Side chains at the interface of a minibinder and a methyltransferase

A phenylalanine stands out among the aliphatic and charged residues of a mostly helical site on our target, the ubiquinone/menaquinone biosynthesis methyltransferase from Pseudomonadota. We compare a series of mutants of an 81-residue minibinder against this site.

Target sequence: MMNFDDKAKTWDSDPVKEERTLAVAIALRQRVPLAHDWHALEYGCGTGQLSFALQADLGRVTLADSSPGMLAVLQEKIIAAGLSHLHPLALDLMTDPPPAERYDLIYTLMTLHHVTDTHRLLKVFHGLLRPGGWLGIADLDQEDGSFHGPGFTGHMGFDRDALRSQLAEAGFARADFSTCFLMKKATDQGVREYPLFLAVATRP

Starting binder: GETKIQRRFRYLKEIIRLRLKLARRMAGDDKKFLKEWEKLKKEFERIMKMEEDGADEEEVLKKYEALVRKLNRLISKISRR

In silico complex, binder last:
Amino acid sequence: MMNFDDKAKTWDSDPVKEERTLAVAIALRQRVPLAHDWHALEYGCGTGQLSFALQADLGRVTLADSSPGMLAVLQEKIIAAGLSHLHPLALDLMTDPPPAERYDLIYTLMTLHHVTDTHRLLKVFHGLLRPGGWLGIADLDQEDGSFHGPGFTGHMGFDRDALRSQLAEAGFARADFSTCFLMKKATDQGVREYPLFLAVATRP
Amino acid sequence: GETKIQRRFRYLKEIIRLRLKLARRMAGDDKKFLKEWEKLKKEFERIMKMEEDGADEEEVLKKYEALVRKLNRLISKISRR
């Protein structure tokens, strides 16, 4: 087993995760009118790769994750880069009270499929956004369970029409889906391809 | 294990590499941005060589930090074109 330092050394150097991050960052820039005075929240930020790719276009970014190990690496990266407008936050919206702050943009990457009660999370996101705020969700299209394998208890990706309906029920408007990355992954059955969508919606 | 300064250098290199790849993709075929991108890529290579050669760690650190800021400015310029 790799220890924490070994995992931290290899996490941000994974070529597939890096290419995914680049594709999602570009897709977000194309579809969301990022602004230098925006305060954004990344929910489930890990070591912060996506926010680090987007931060030059944003005024302030709160980087939320529930993993102390990921947040420790993230904090060290922020200090190393001198990025004083990036702020780590230990947060699990399924167990913690939501923060008092309101955001212009909330985005997630590969986080929603780990959350059992997506209906509740989407309602919390809606409440955390300012009126006119934006939500970006990058995650797996519906798949057969081979992505994480048989022990995984989260969602096997998402059906876009079903997620669109959940977003509308949570109060979001104009939910629009596009494919932003085609993730190739070695599995027990050979190399498989898993499309990722980017869903973009607004809070009226 | 890895010292505190070695860990900072590793993180800065990872950050710079990601920004270089992002800027390259955003620039597309725009020759002006590709020239600026190439200049910053060569600067990265020079700083890494300084680190490898045992240059003063504070000098190396300041150069990496400045390169991050230069890459941020390049990405912003490409984004606003």

That phenylalanine is target F52. In the starting model, binder I15 rests against it and binder R19 hydrogen-bonds to its backbone. Both lie in helix 1, which supplies most of the contacts, while helix 3 adds others. All structures and outcomes here are computed: a prediction, not an experiment, decides each comparison. Each mutant is built on the working design, meaning the best so far, and judged against it.

1. Binding to the target is examined for R10→E, and the prediction is a large loss relative to the starting design. In helix 1, binder R10 lies against target K9. With glutamate, the binder cannot be placed with confidence. An acid near a lysine might look attractive, so simple charge pairing does not explain this result. R10 stays.

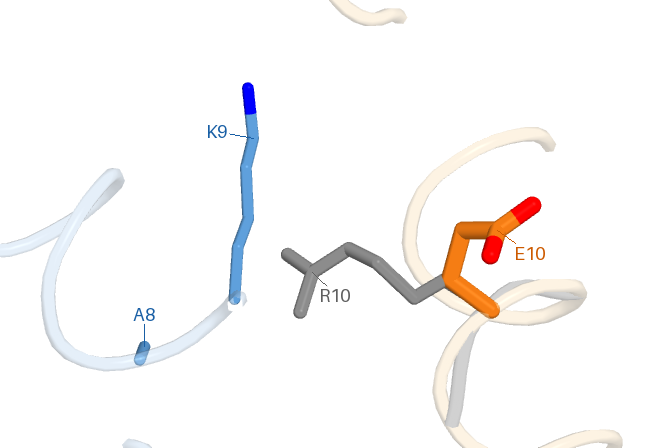
R10→E is overlaid on the earlier pose near target A8 and K9, with the old side chain gray, the new one orange and target residues blue. Here and below, any dashes link polar atoms that lie close in one sampled model; some don't hold up in repeat predictions, and the text doesn't count them.

2. The Y11→E form of the binder is predicted to grip the target far less tightly. The helix 1 tyrosine lies across target V73, E76 and K77 and hydrogen-bonds to E76, whereas the mutant has no reliable pose. Glutamate probably fails by removing a broad ring surface and bringing negative charge toward target E76. Y11 stays.

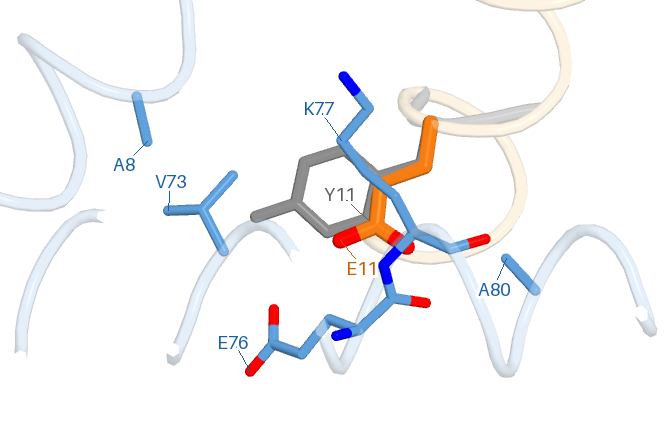
Y11→E is overlaid on the earlier pose beside target V73, E76 and K77.

3. For the L18→Y mutant, the modelled interface binds much worse. Binder L18, in helix 1, touches target L22. With tyrosine there is no trustworthy arrangement of the two chains, which suggests that the space cannot take a large, rigid ring. The leucine is retained.

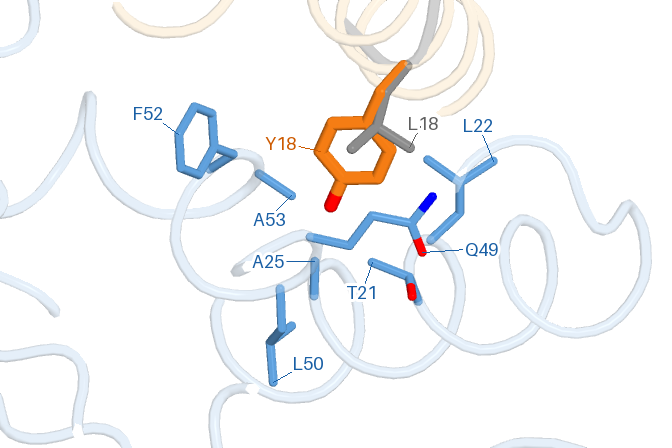
L18→Y is overlaid on the earlier pose among target L22, Q49, F52 and A53.

4. With R8→L, predicted binding shows a large gain over the working design. The helix 1 arginine only grazes target I79 and A80, and leucine similarly grazes target E76 and A80. A compact nonpolar group may suit this partly hydrophobic patch better, although such light contacts do not account for the size of the gain. L8 is carried forward.

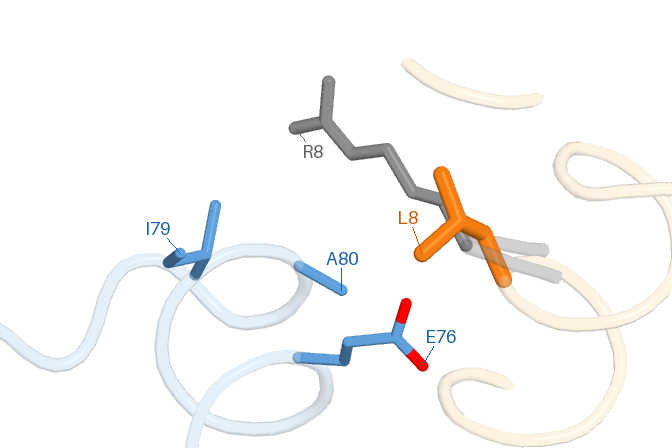
R8→L is shown with target E76, I79 and A80.

5. The R10→M form is expected to hold the target far less tightly. Arginine leans on target K9, but methionine finds no lasting partner. Since both an acidic and a nonpolar replacement fare badly, arginine's charge or reach may matter in a way that its modest contact does not reveal. R10 again stays.

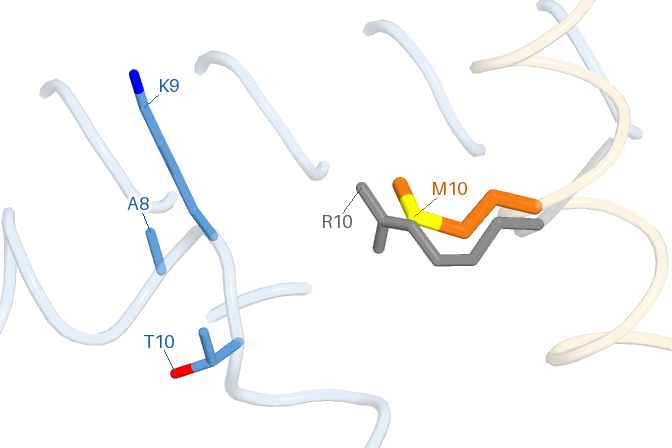
R10→M is shown with target A8, K9 and T10.

6. For the L18→K mutant, the interface is predicted to bind much worse. In the working design, the leucine sits against target L22 and Q49, and with lysine the binder's placement becomes uncertain. One plausible cost is confining a long, charged side chain beside the target's leucine. The substitution is dropped.

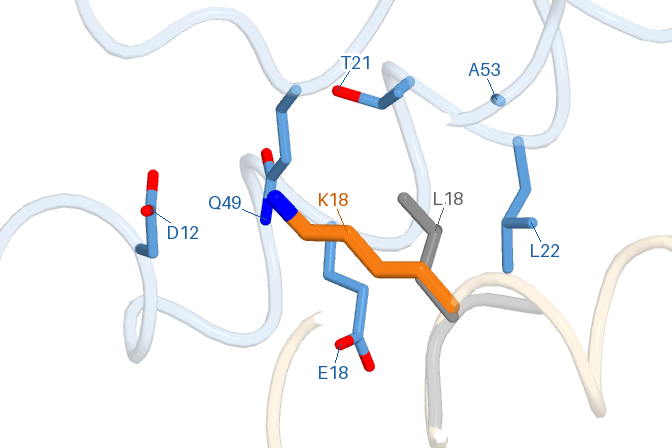
L18→K is overlaid on the earlier pose near target E18, L22 and Q49.

7. Binding is computed for L18→I, and the result is a large loss. Isoleucine keeps the contact with target Q49 but trades target L22 for E18. The two side chains are isomers of similar hydrophobicity, so the difference presumably lies in how their shapes fit this version of the interface. L18 remains.

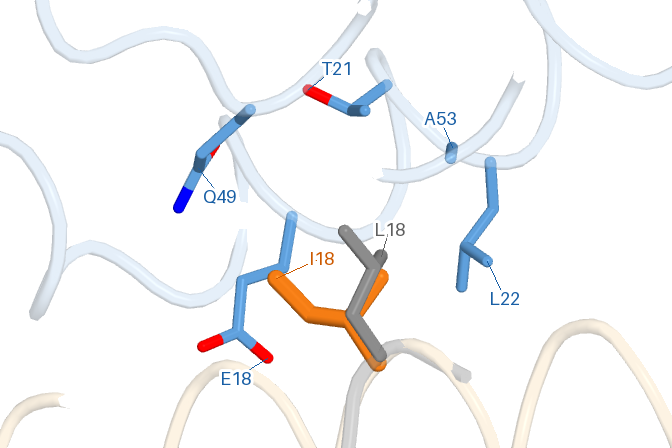
L18→I is shown with target E18, L22 and Q49.

8. The E65→Q form is predicted to grip the target more tightly. In helix 3, the glutamate hardly reaches target A80, whereas glutamine hydrogen-bonds to that residue's backbone. An amide can donate a hydrogen bond to a backbone carbonyl and a carboxylate cannot, which likely explains the gain. Binder L18 loses its contact with target Q49, but Q65 joins the working design.

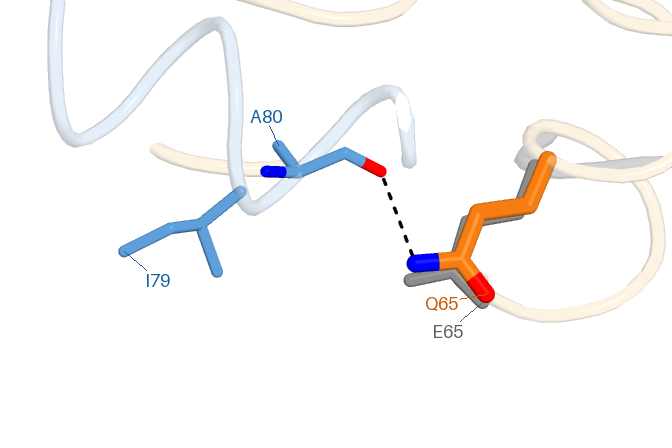
E65→Q is shown with target I79 and A80.

9. For the R25→V mutant, the modelled interface binds about as well as before. The helix 1 arginine forms a salt bridge with target E19 and lies along target L22 and I26. Valine keeps only the I26 contact. The salt bridge may therefore be worth little overall, as is common where water competes for the charges. R25 is kept.

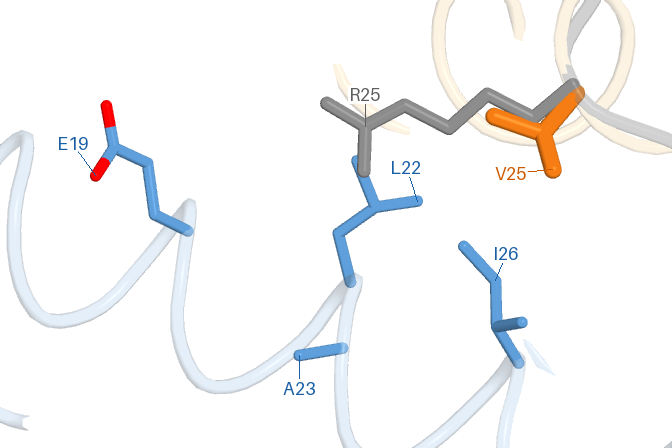
R25→V is shown with target E19, L22 and I26.

10. Examining L12→A gives a predicted gain over the working design. The helix 1 leucine presses on target A80 and A81, while alanine just brushes A80. Elsewhere, binder L8 now meets target I79, and binder Q65 touches target A81 and moves its backbone hydrogen bond from A80 to I79. The salt bridge from binder R17 to target E18 is lost. The smaller residue seems to let its neighbours settle more favorably, and A12 is carried forward.

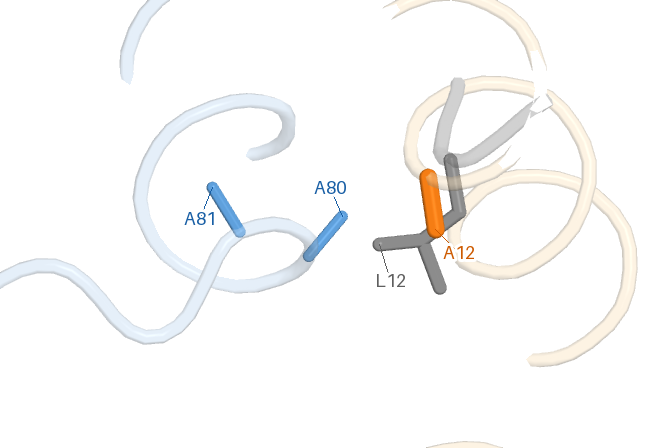
L12→A is shown with target A80 and A81.

11. The Q65→H form is expected to grip the target about as tightly. Both side chains hydrogen-bond to the backbone of target I79 and rest on A81 and G82. Histidine adds bonds to the backbones of target A80 and G82, binder A12 closes on target A80, and binder R17 regains its salt bridge with target E18. Extra contacts need not mean better predicted binding, and Q65 stays.

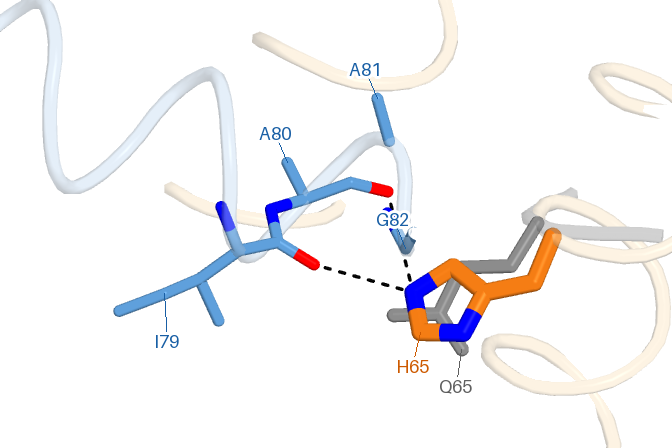
Q65→H is shown with target I79, A80, A81 and G82.

12. For the S76→K mutant, the computed interface binds much the same. The helix 3 serine hydrogen-bonds to D57 and the backbone of A56 in a target loop. Lysine instead lies against target H36 and A56. Either this packing compensates or the hydrogen bonds contribute little. The working design is unchanged.

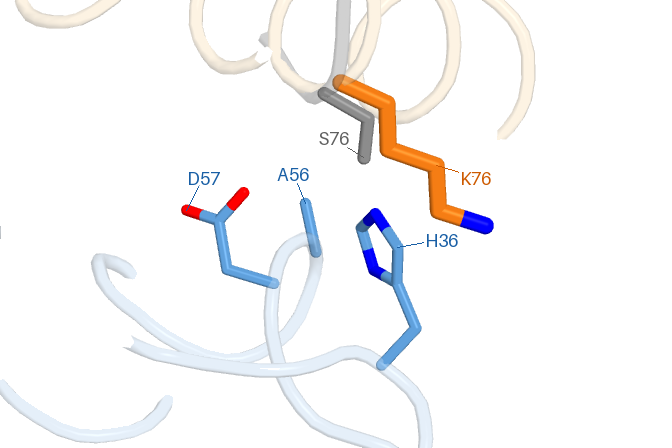
S76→K is shown with target H36, A56 and D57.

13. Binding is examined for S76→Y, and the prediction is near parity with the working design. The ring replaces serine's hydrogen bonds with packing against target H36 and D57. Binder R17 pairs with target E18, while binder S79 loses its hydrogen bond to target R29. Position 76 appears to have room for very different side chains, and serine stays.

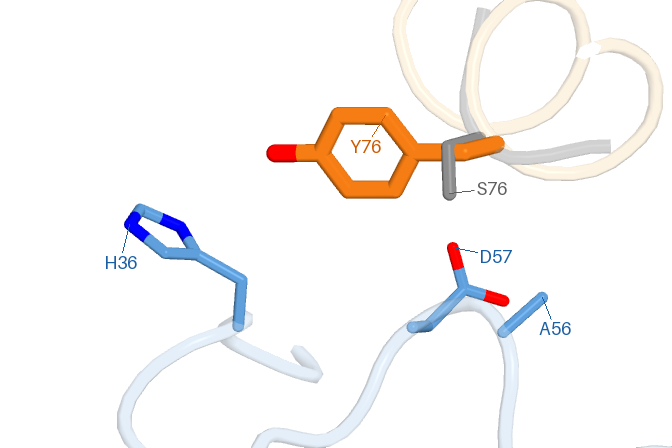
S76→Y is shown with target H36, A56 and D57.

14. The L22→P form of the binder is predicted to grip far less tightly. This helix 1 leucine nestles among target L22, I26 and A53, of which proline reaches only L22. Other contacts go too: binder L18 with target L22, binder R25 with target I26, and the salt bridge of binder K21 with target E18. Proline lacks the backbone NH that a helix needs, so it probably distorts the helix as well as removing hydrophobic surface. The leucine is kept.

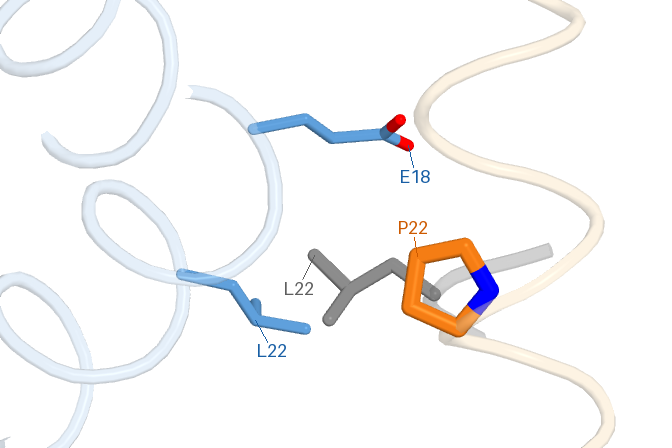
L22→P is shown near target E18 and L22, with the old binder overlaid on the new pose.

15. For the I75→A mutant, the interface is modelled to bind about equally well. The helix 3 isoleucine rests on target A56, whereas alanine only skims target R29, A56 and D57. Binder S76 loses its hydrogen bonds to that loop, and binder L18 exchanges target E18 for Q49 and A53. Bulk at position 75 seems dispensable, but without a gain, I75 stays.

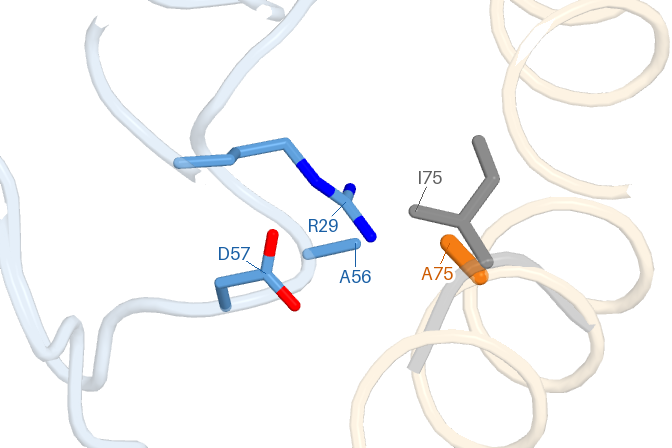
I75→A is shown with target R29, A56 and D57.

16. With L18→T, computed binding is roughly level with the working design. Leucine here touches target E18 and L22, while threonine hydrogen-bonds to E18. Binder R25 loses contact with target L22, and binder S76 loses its bond to the backbone of target A56. The new hydrogen bond may offset these losses. Threonine branches near the backbone just as isoleucine does, so branching alone cannot explain the isoleucine result, though the two are tested in different working designs. L18 is retained.

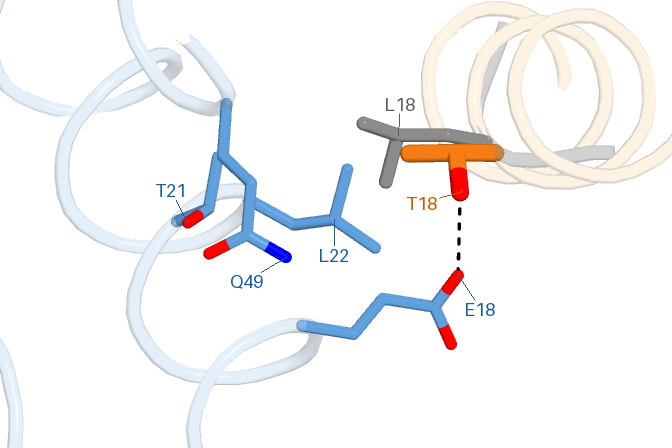
L18→T is shown with target E18, T21, L22 and Q49.

The best design of the series combines R8→L, L12→A and E65→Q. It is predicted to bind far better than the start, and its interface is modelled with confidence.

Final binder: GETKIQRLFRYAKEIIRLRLKLARRMAGDDKKFLKEWEKLKKEFERIMKMEEDGADEEEVLKKYQALVRKLNRLISKISRR

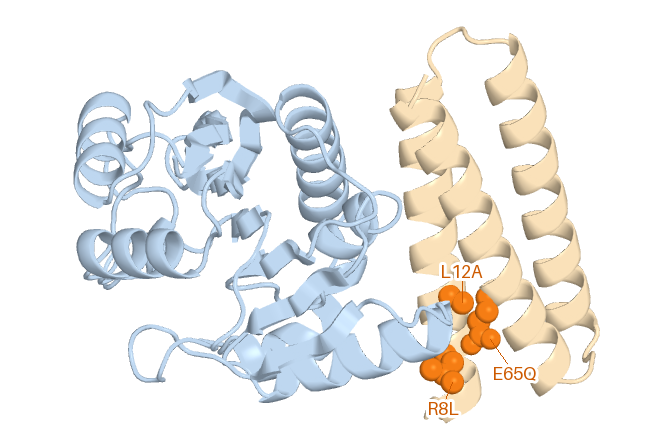
The whole final complex shows the target in pale blue and the binder in pale orange, with side chains that differ from the start as orange spheres.

What does this target want from a binder? The predictions favor an intact helix 1, with tyrosine at 11 across target V73, E76 and K77, and leucine at 22 against target L22, I26 and A53. They favor arginine at 10, for reasons the contacts leave unclear. At binder position 18, leucine serves well and threonine matches it in the final design. Binder I15 and R19 still engage target F52, but no substitution tests their importance.

Around target residues 79 to 82, the predictions favor a nonpolar leucine at binder position 8, a small alanine at 12, and a hydrogen-bond donor at 65, either glutamine or histidine, to meet the target's backbone. Binder positions 25, 75 and 76 tolerate the substitutions tried. The choices to avoid, according to the predictions, are glutamate at 10 or 11, methionine at 10, tyrosine, lysine or isoleucine at 18, and proline at 22.